Client: Here is the target, a BON domain-containing protein from Actinomycetes, or possibly one domain of it: MGDLDRYQIRLQGRLDESWSDWFEGFTVTNENGGTTTLTGPVIDQSALHGLLRRVGDLGVTLISVNVLERPTTASPSAPTAPTARSTQP

The starting nanobody is: QLQLVESGGGLVQPGGSLRLSCEASGFTASSRNMYWYRQAPGKQRELVAFILNDGTIRYADSVKGRFTISRDNAKNTVYLQMNSLRPEDTAIYYCVTPLYEDGYLKRYWGKGTPVTVSS

This is the structural model for those sequences.
Amino acid sequence: MGDLDRYQIRLQGRLDESWSDWFEGFTVTNENGGTTTLTGPVIDQSALHGLLRRVGDLGVTLISVNVLERPTTASPSAPTAPTARSTQP
Amino acid sequence: QLQLVESGGGLVQPGGSLRLSCEASGFTASSRNMYWYRQAPGKQRELVAFILNDGTIRYADSVKGRFTISRDNAKNTVYLQMNSLRPEDTAIYYCVTPLYEDGYLKRYWGKGTPVTVSS
């Protein structure tokens, strides 16, 4: 059991579980709406970047990248929503 | 009807060169992403190089600077030029293309061409 952050990556299109070898052993799940979810632990940001590169190298459309945070009892009150925040110059 | 036929493998000394060919039939290779994989004895298959339909080319770190992928659209063929070959390049080399079938992206594999790098 690792303490690594787990990531959920959603792709447009159906890829069955045999694609897990392309995605370095991530769990590949087909969703009923014609999308695919990749789930697994990521050791560091370099590994995440490599996984996202593999998505692009198939030419499939990336829908989202989310960190599946572990529960914490001491969260700040500030929101951590996945919606991008813009810091305009 | 869809087929990928690899050729050009063989026995070569370290430091030598080989050019592999992957001839496609039943589809147009230039309209597809085309990948080279290899599998050494007792090891898992690994990605070597690919050329995407938009022209993007990438190589595994272990072969960068030594291998070159290209294609000849008139011959519907993708090539892998392998230079400065090392014993660790010994493997069966496969040509692969993903295609949608029945709504699923499926990898179509060639039969492979063996490459042996040995003194």

How does it sit?

Consultant: The structures are computed and every binding outcome is inferred from them, so nothing here is measured. Numbering is sequential along each chain and follows no antibody scheme.

The binder's CDR3 lies along a target loop and the adjoining helix. Its Tyr104 and Leu105 hydrogen-bond to target Arg14, while its Pro98, Leu105 and Arg107 surround target Trp19. Binder Tyr35 and Leu47 rest against target Trp22. On another helix, target Asp57 meets CDR2 residues Phe50, Leu52 and Arg58, and CDR1 residues Asn33 and Tyr35 hydrogen-bond to the backbone.

Client: What does Arg107→Pro do to binding?

Consultant: Decline is the prediction. Proline still touches target Trp19, but loses arginine's salt bridge to target Asp21 and its hydrogen bond to the target's Ser18 backbone. Some packing elsewhere, against target Asp57 and Trp19, also goes.

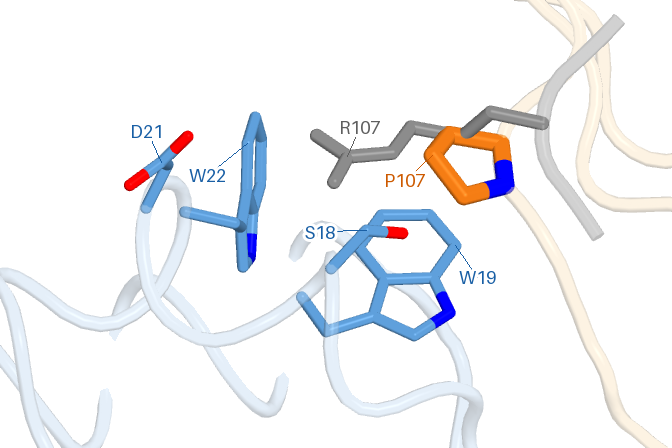
Arg107→Pro beside target Ser18, Trp19, Asp21 and Trp22, with the old side chain gray, the new one orange and target residues blue. Each close-up shows one of several predicted models, with close polar atoms joined by dashes; a bond that most other predictions lack is treated as absent in the text.

Client: Does Leu52→Lys + Tyr100→Thr leave binding intact?

Consultant: Yes, predicted binding is essentially untouched. Lysine keeps leucine's packing against target Asp57 and adds a hydrogen bond to the target's Gly56 backbone. Binder Tyr100 only grazes target Gly13, and threonine finds no steady partner. With no net gain, the starting design remains the current lead.

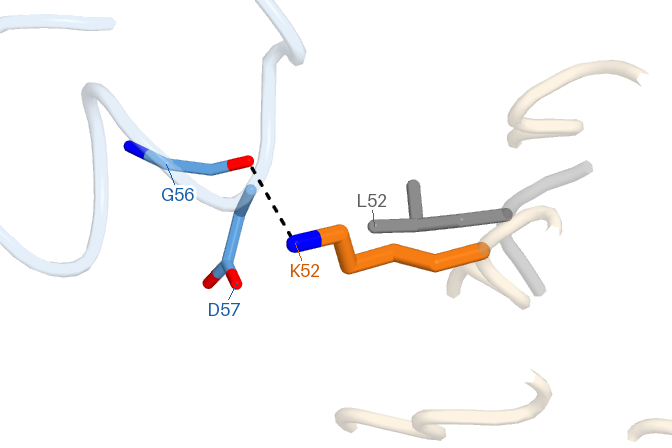
Leu52→Lys beside target Gly56 and Asp57.

Client: Tell me whether Pro98→Asp + Leu105→Phe improves affinity.

Consultant: No, predicted affinity drops sharply. Both original residues lie against target Trp19, and this candidate has no reliable modelled placement. A charge beside that ring may be costly, or phenylalanine may fit poorly, but the effects cannot be separated.

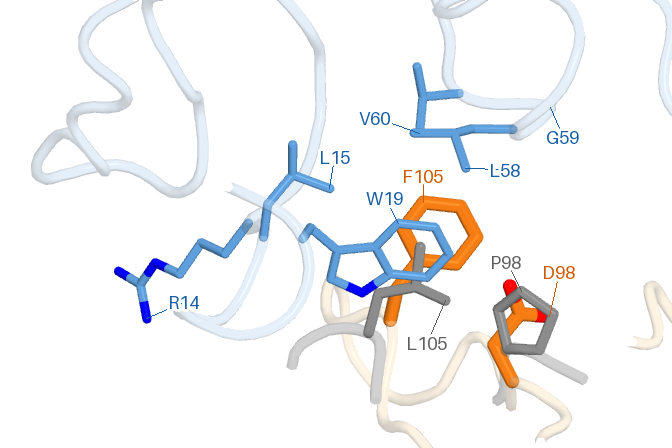
Pro98→Asp + Leu105→Phe near target Arg14, Leu15, Trp19 and Leu58.

Client: Rate Tyr35→Asn as a modification.

Consultant: Harmful, most likely, in the prediction. Tyrosine spans two target helices, packing against Trp22 and hydrogen-bonding to the Asp57 backbone. Asparagine is probably too short to do both, though its placement is uncertain.

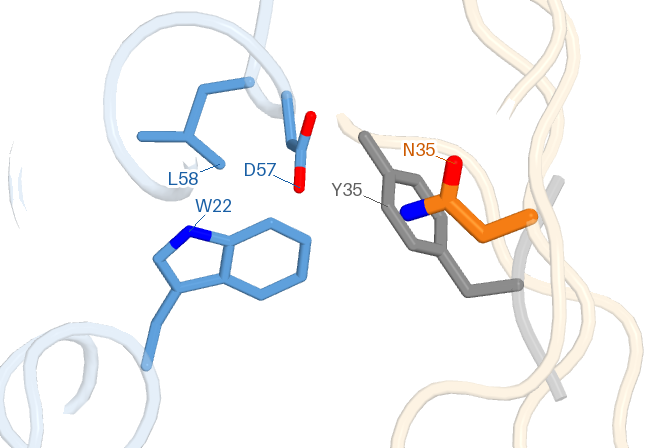
Tyr35→Asn beside target Trp22, Asp57 and Leu58.

Client: Is Arg58→Gln favourable or unfavourable for binding?

Consultant: Unfavourable, as modelled. The binder's arginine sits near the like charge of target Arg53, but also packs against it and forms a salt bridge with target Asp57. Glutamine yields no dependable arrangement, suggesting that the bridge and packing outweigh the repulsion.

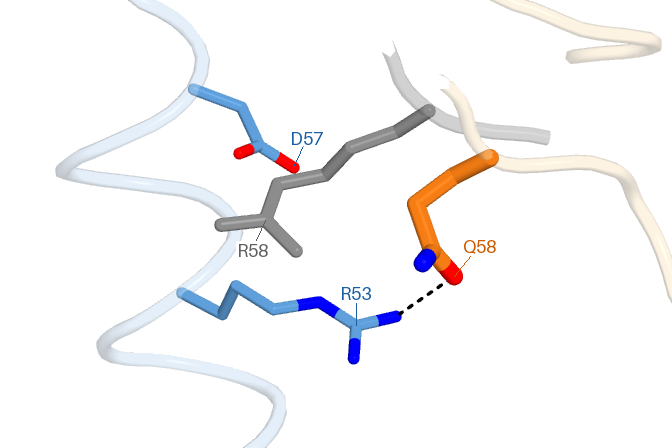
Arg58→Gln beside target Arg53 and Asp57.

Client: Can Tyr104→Phe be regarded as beneficial?

Consultant: No, it is predicted to be inconsequential and is not kept. The hydrogen bond to target Arg14 goes, but the ring stays against that residue and also meets target Asp16 and Asn30. The hydroxyl therefore looks dispensable.

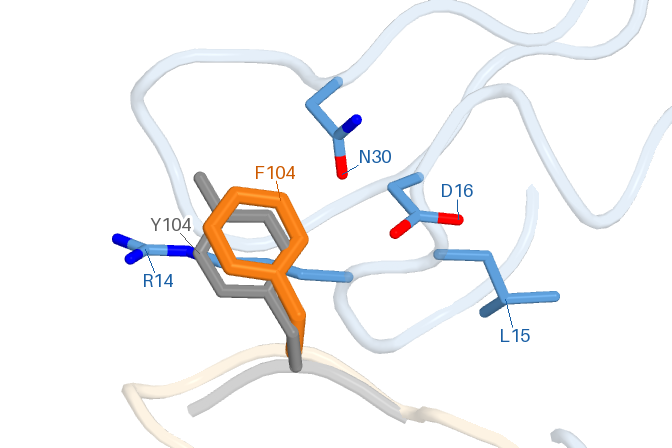
Tyr104→Phe among target Arg14, Leu15, Asp16 and Asn30.

Client: Briefly describe the consequence of Gly103→Asp.

Consultant: A steep decline in computed binding. Glycine only brushes target Arg14, so lost contacts do not explain it, and the candidate cannot be placed with confidence. The loop may need a backbone shape that glycine adopts more easily than other residues.

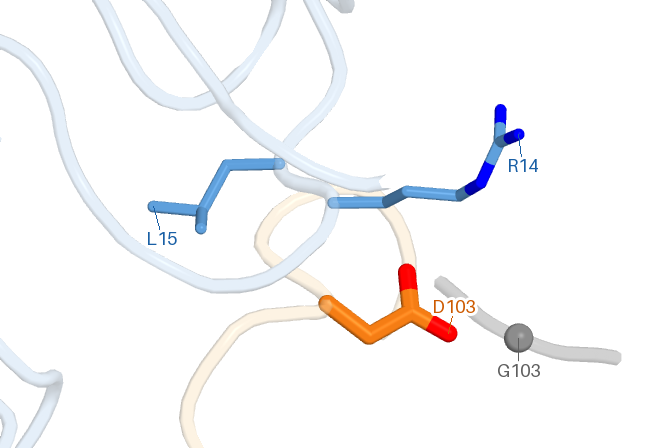
Gly103→Asp laid onto the earlier design's pose, near target Arg14 and Leu15.

Client: Does Asn33→Asp leave binding intact?

Consultant: No, it severely impairs predicted binding, leaving no trustworthy pose. Asparagine hydrogen-bonds to the backbone of target Leu58. Aspartate has nearly the same shape but cannot donate a hydrogen bond, and its charge may be unwelcome near target Asp57.

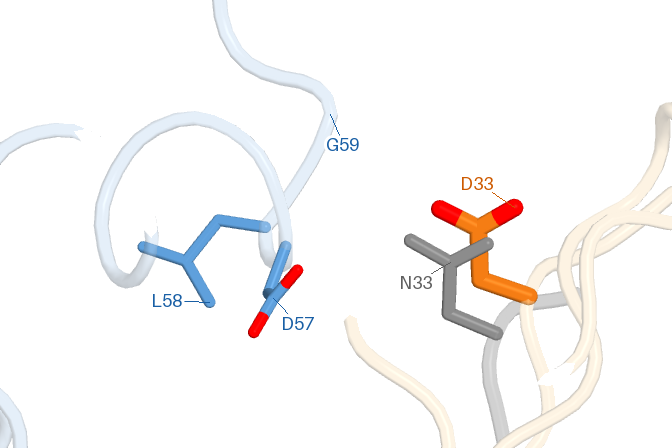
Asn33→Asp beside target Asp57, Leu58 and Gly59.

Client: Does Arg107→Ala improve affinity?

Consultant: Yes, predicted affinity improves, and this becomes the current lead. Alanine gives up the links to target Ser18 and Asp21 but stays against target Trp19. Elsewhere, binder Tyr37 gains a hydrogen bond to target Trp22, and binder Tyr35 and Leu105 now pack against target Leu58. A small side chain may let the surfaces settle closer, repaying the lost salt bridge.

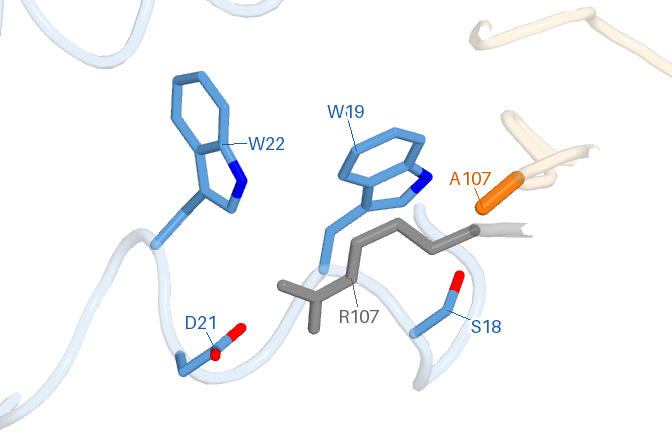
Arg107→Ala beside target Ser18, Trp19, Asp21 and Trp22.

Client: How would you rate Gly103→Pro?

Consultant: Most likely very harmful, as the prediction finds no settled pose. In the current lead, this glycine forms a backbone-to-backbone hydrogen bond with target Arg14. Proline restricts the backbone and lacks an amide hydrogen, so it could disrupt that pairing. As with aspartate, the result suggests a need for glycine.

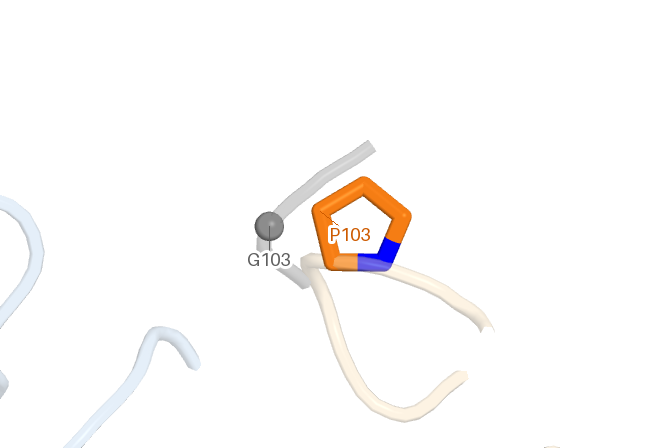
Gly103→Pro, with no target residue close enough to be drawn.

Client: State whether Ala107→Ile is favourable or unfavourable.

Consultant: Strongly unfavourable for predicted binding. Alanine's methyl group rests against target Trp19, where branched isoleucine probably lacks room. There is no reliable pose to confirm that crowding.

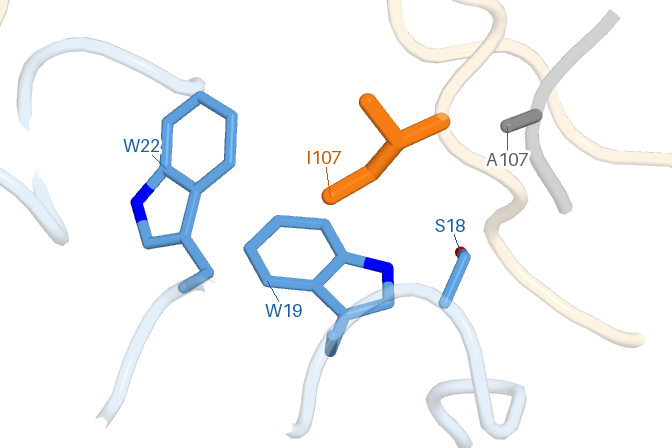
Ala107→Ile beside target Ser18, Trp19 and Trp22.

Client: Can Leu105→Tyr be regarded as beneficial for engaging the target?

Consultant: Yes, it is predicted to be beneficial, and it joins Ala107 in the current lead. Tyrosine preserves the backbone hydrogen bonds to target Arg14, Asp16 and Trp19, and the packing against target Leu15, Trp19 and Leu58. It also reaches target Gly59 and Val60 and hydrogen-bonds to the target backbone at Leu58 and Gly59. A long ring with a polar tip seems to suit this greasy patch edged with backbone groups. Meanwhile, binder Tyr100 gains contact with target Gln12, and binder Tyr35 stops packing against target Leu58.

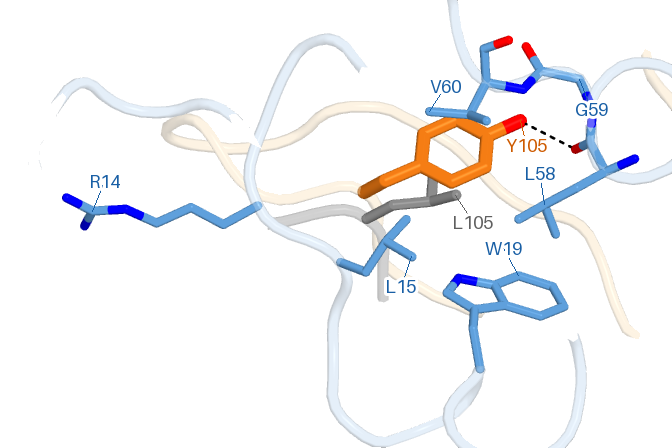
Leu105→Tyr among target Leu15, Trp19, Leu58, Gly59 and Val60.

Client: Give me a verdict on Pro98→Gly + Tyr104→Trp.

Consultant: Improvement, by prediction, and both replacements enter the current lead. Tryptophan extends tyrosine's packing from target Arg14 to Leu15 and Asp16. Glycine largely gives up proline's contact with target Trp19, which binder Val96 now meets. Binder Arg45 reaches target Ser18 and binder Tyr35 regains target Leu58, though binder Tyr105 loses its hydrogen bond to target Gly59. The broader ring, a freer loop or both could be responsible.

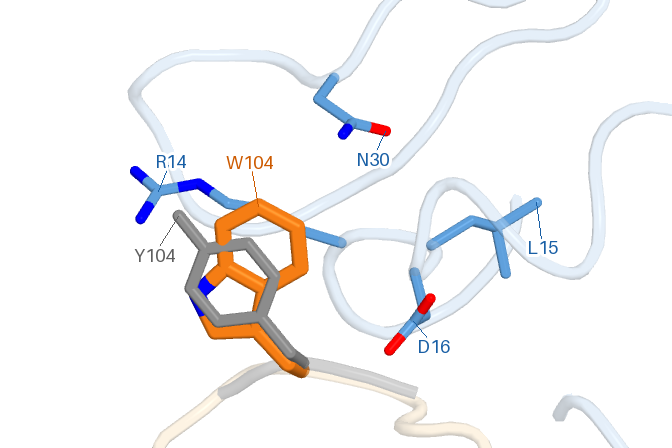
Tyr104→Trp among target Arg14, Leu15, Asp16 and Asn30.

Client: Is binding intact after Ala107→Glu?

Consultant: No, modelled binding is badly impaired. Glutamate touches target Trp19 and hydrogen-bonds to target Ser18, but the backbone hydrogen bond that alanine now makes to target Asp16 disappears. Binder Tyr35, Arg45 and Val96 also lose their newly gained packing. The longer, charged side chain seems to gain local contact at its neighbours' expense.

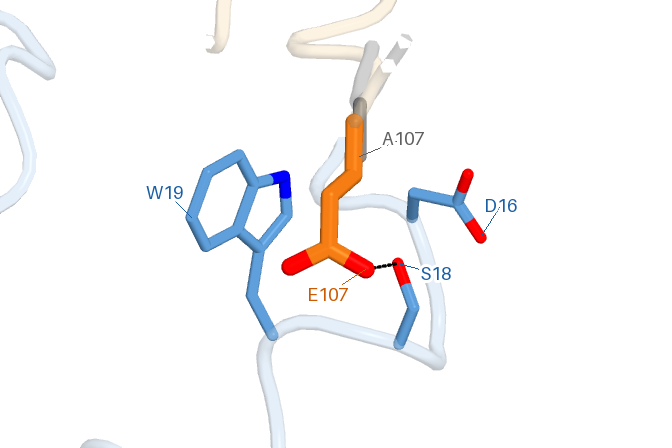
Ala107→Glu beside target Asp16, Ser18 and Trp19.

Client: Tell me whether Tyr100→Asp + Ala107→Val raises affinity.

Consultant: No, expected affinity falls steeply, with no credible placement. In the current lead, binder Tyr100 packs against target Gln12 and Val60 and hydrogen-bonds to the target backbone at Gln12 and Thr61. Aspartate probably cannot span that site, while valine puts a branch beside target Trp19. Either could account for the loss.

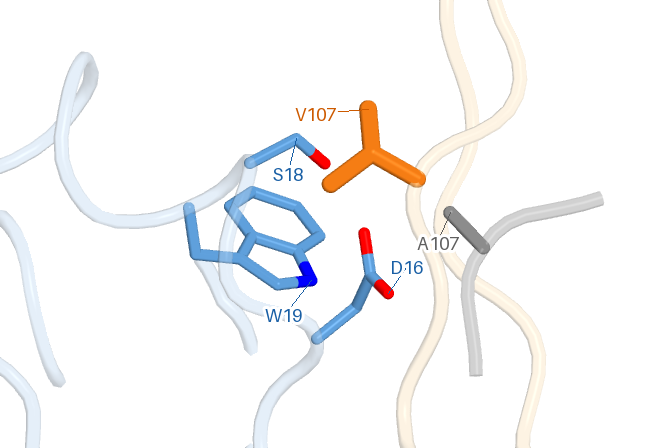
Ala107→Val beside target Asp16, Ser18 and Trp19.

Client: Rate Tyr100→Ile + Tyr105→Leu.

Consultant: Most likely harmful to predicted binding. Isoleucine keeps none of binder Tyr100's contacts. Leucine retains the backbone pairing at 105, but loses the reach to target Gly59 and Val60 and the hydrogen bond to target Leu58. Binder Tyr35 and Val96 also lose contacts, although binder Trp104 picks up target Asn30. This fits the earlier preference for tyrosine at 105 without isolating the cost at 100.

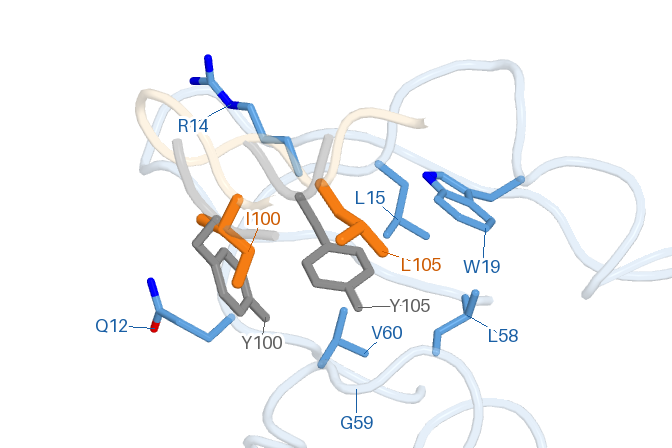
Tyr100→Ile + Tyr105→Leu near target Gln12, Trp19, Leu58, Gly59 and Val60.

Client: Is Gly98→Phe + Tyr100→Arg favourable or unfavourable?

Consultant: Very unfavourable, as computed, and the binder's position becomes uncertain. Phenylalanine may crowd target Trp19, which glycine only skims, while arginine may fail to reproduce tyrosine's fit against target Gln12 and Val60. Neither can be blamed alone.

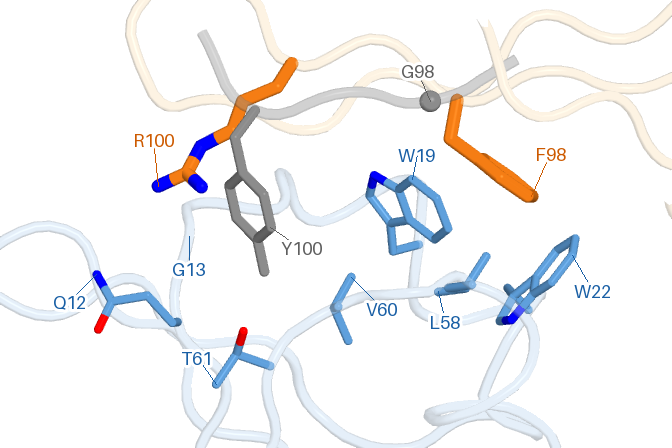
Gly98→Phe + Tyr100→Arg near target Gln12, Trp19, Trp22, Val60 and Thr61.

Client: Can Ala107→Tyr be counted as beneficial?

Consultant: No, it is predicted to be highly detrimental. Tyrosine lies against target Ser18 and Trp19 and hydrogen-bonds to target Trp22. However, binder positions 105 and 107 both lose their backbone hydrogen bonds to target Asp16, and binder Tyr35 and Val96 lose packing. The ring plausibly wedges CDR3 away from the target loop.

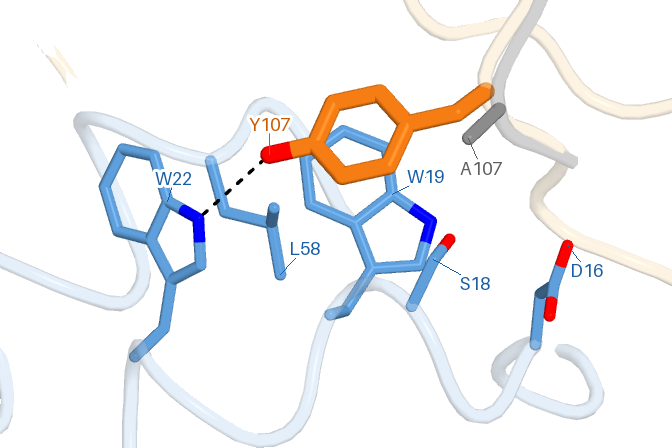
Ala107→Tyr beside target Asp16, Ser18, Trp19 and Trp22.

Client: Sum up the consequence of Tyr35→Trp + Ala107→Tyr.

Consultant: A large predicted decline, with no dependable pose. Tyrosine at 107 is already damaging alone, so tryptophan's share is unknown. It does remove the hydroxyl with which binder Tyr35 probably bonds to the target backbone at Asp57 and Leu58.

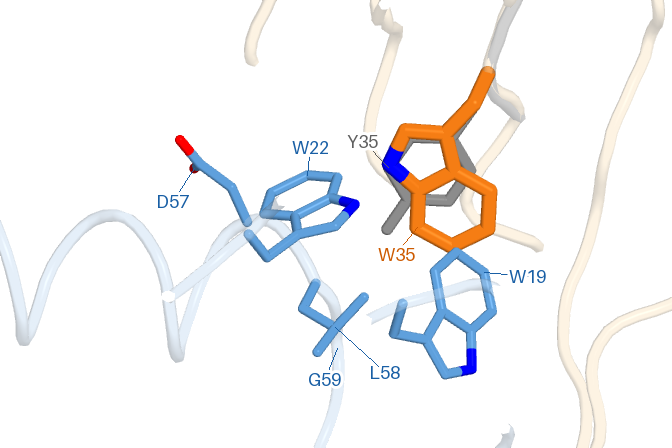
Tyr35→Trp laid onto the earlier design's pose, near target Trp19, Trp22, Asp57 and Leu58.

Client: Which design is best overall?

Consultant: The one carrying Pro98→Gly + Tyr104→Trp + Leu105→Tyr + Arg107→Ala. It is predicted to bind far better than the start, and its interface is confidently modelled.

Its sequence is: QLQLVESGGGLVQPGGSLRLSCEASGFTASSRNMYWYRQAPGKQRELVAFILNDGTIRYADSVKGRFTISRDNAKNTVYLQMNSLRPEDTAIYYCVTGLYEDGWYKAYWGKGTPVTVSS

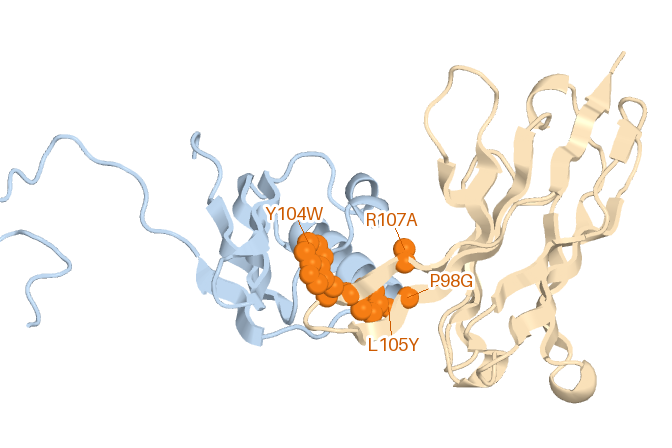
The whole final complex, with the target pale blue, the binder pale orange and side chains that differ from the start as orange spheres.

Client: What does this target want from a binder?

Consultant: The predictions favour a CDR3 whose backbone pairs with target Arg14 and Asp16. On the binder, that means glycine at 103, an aromatic ring at 104, and tyrosine at 105 reaching across target Leu15 and Trp19 towards target Leu58 and Val60. Alanine is the best residue tried at 107. Binder Gly98 and Trp104 are supported only as a pair, and binder Tyr100 makes useful-looking contacts but is never varied alone.

Outside CDR3, they favour keeping binder Asn33 and Tyr35 as hydrogen-bond donors to the backbone around target Asp57, and binder Arg58 for its salt bridge to that residue. Framework residues add contacts with target Ser18 and Trp22.

They argue against aspartate at binder position 33, aspartate or proline at 103, a short side chain at 35 and loss of the charge at 58. At 107 they disfavour proline and branched, acidic or aromatic side chains, even those that add contacts of their own, probably because the close fit around target Trp19 matters more.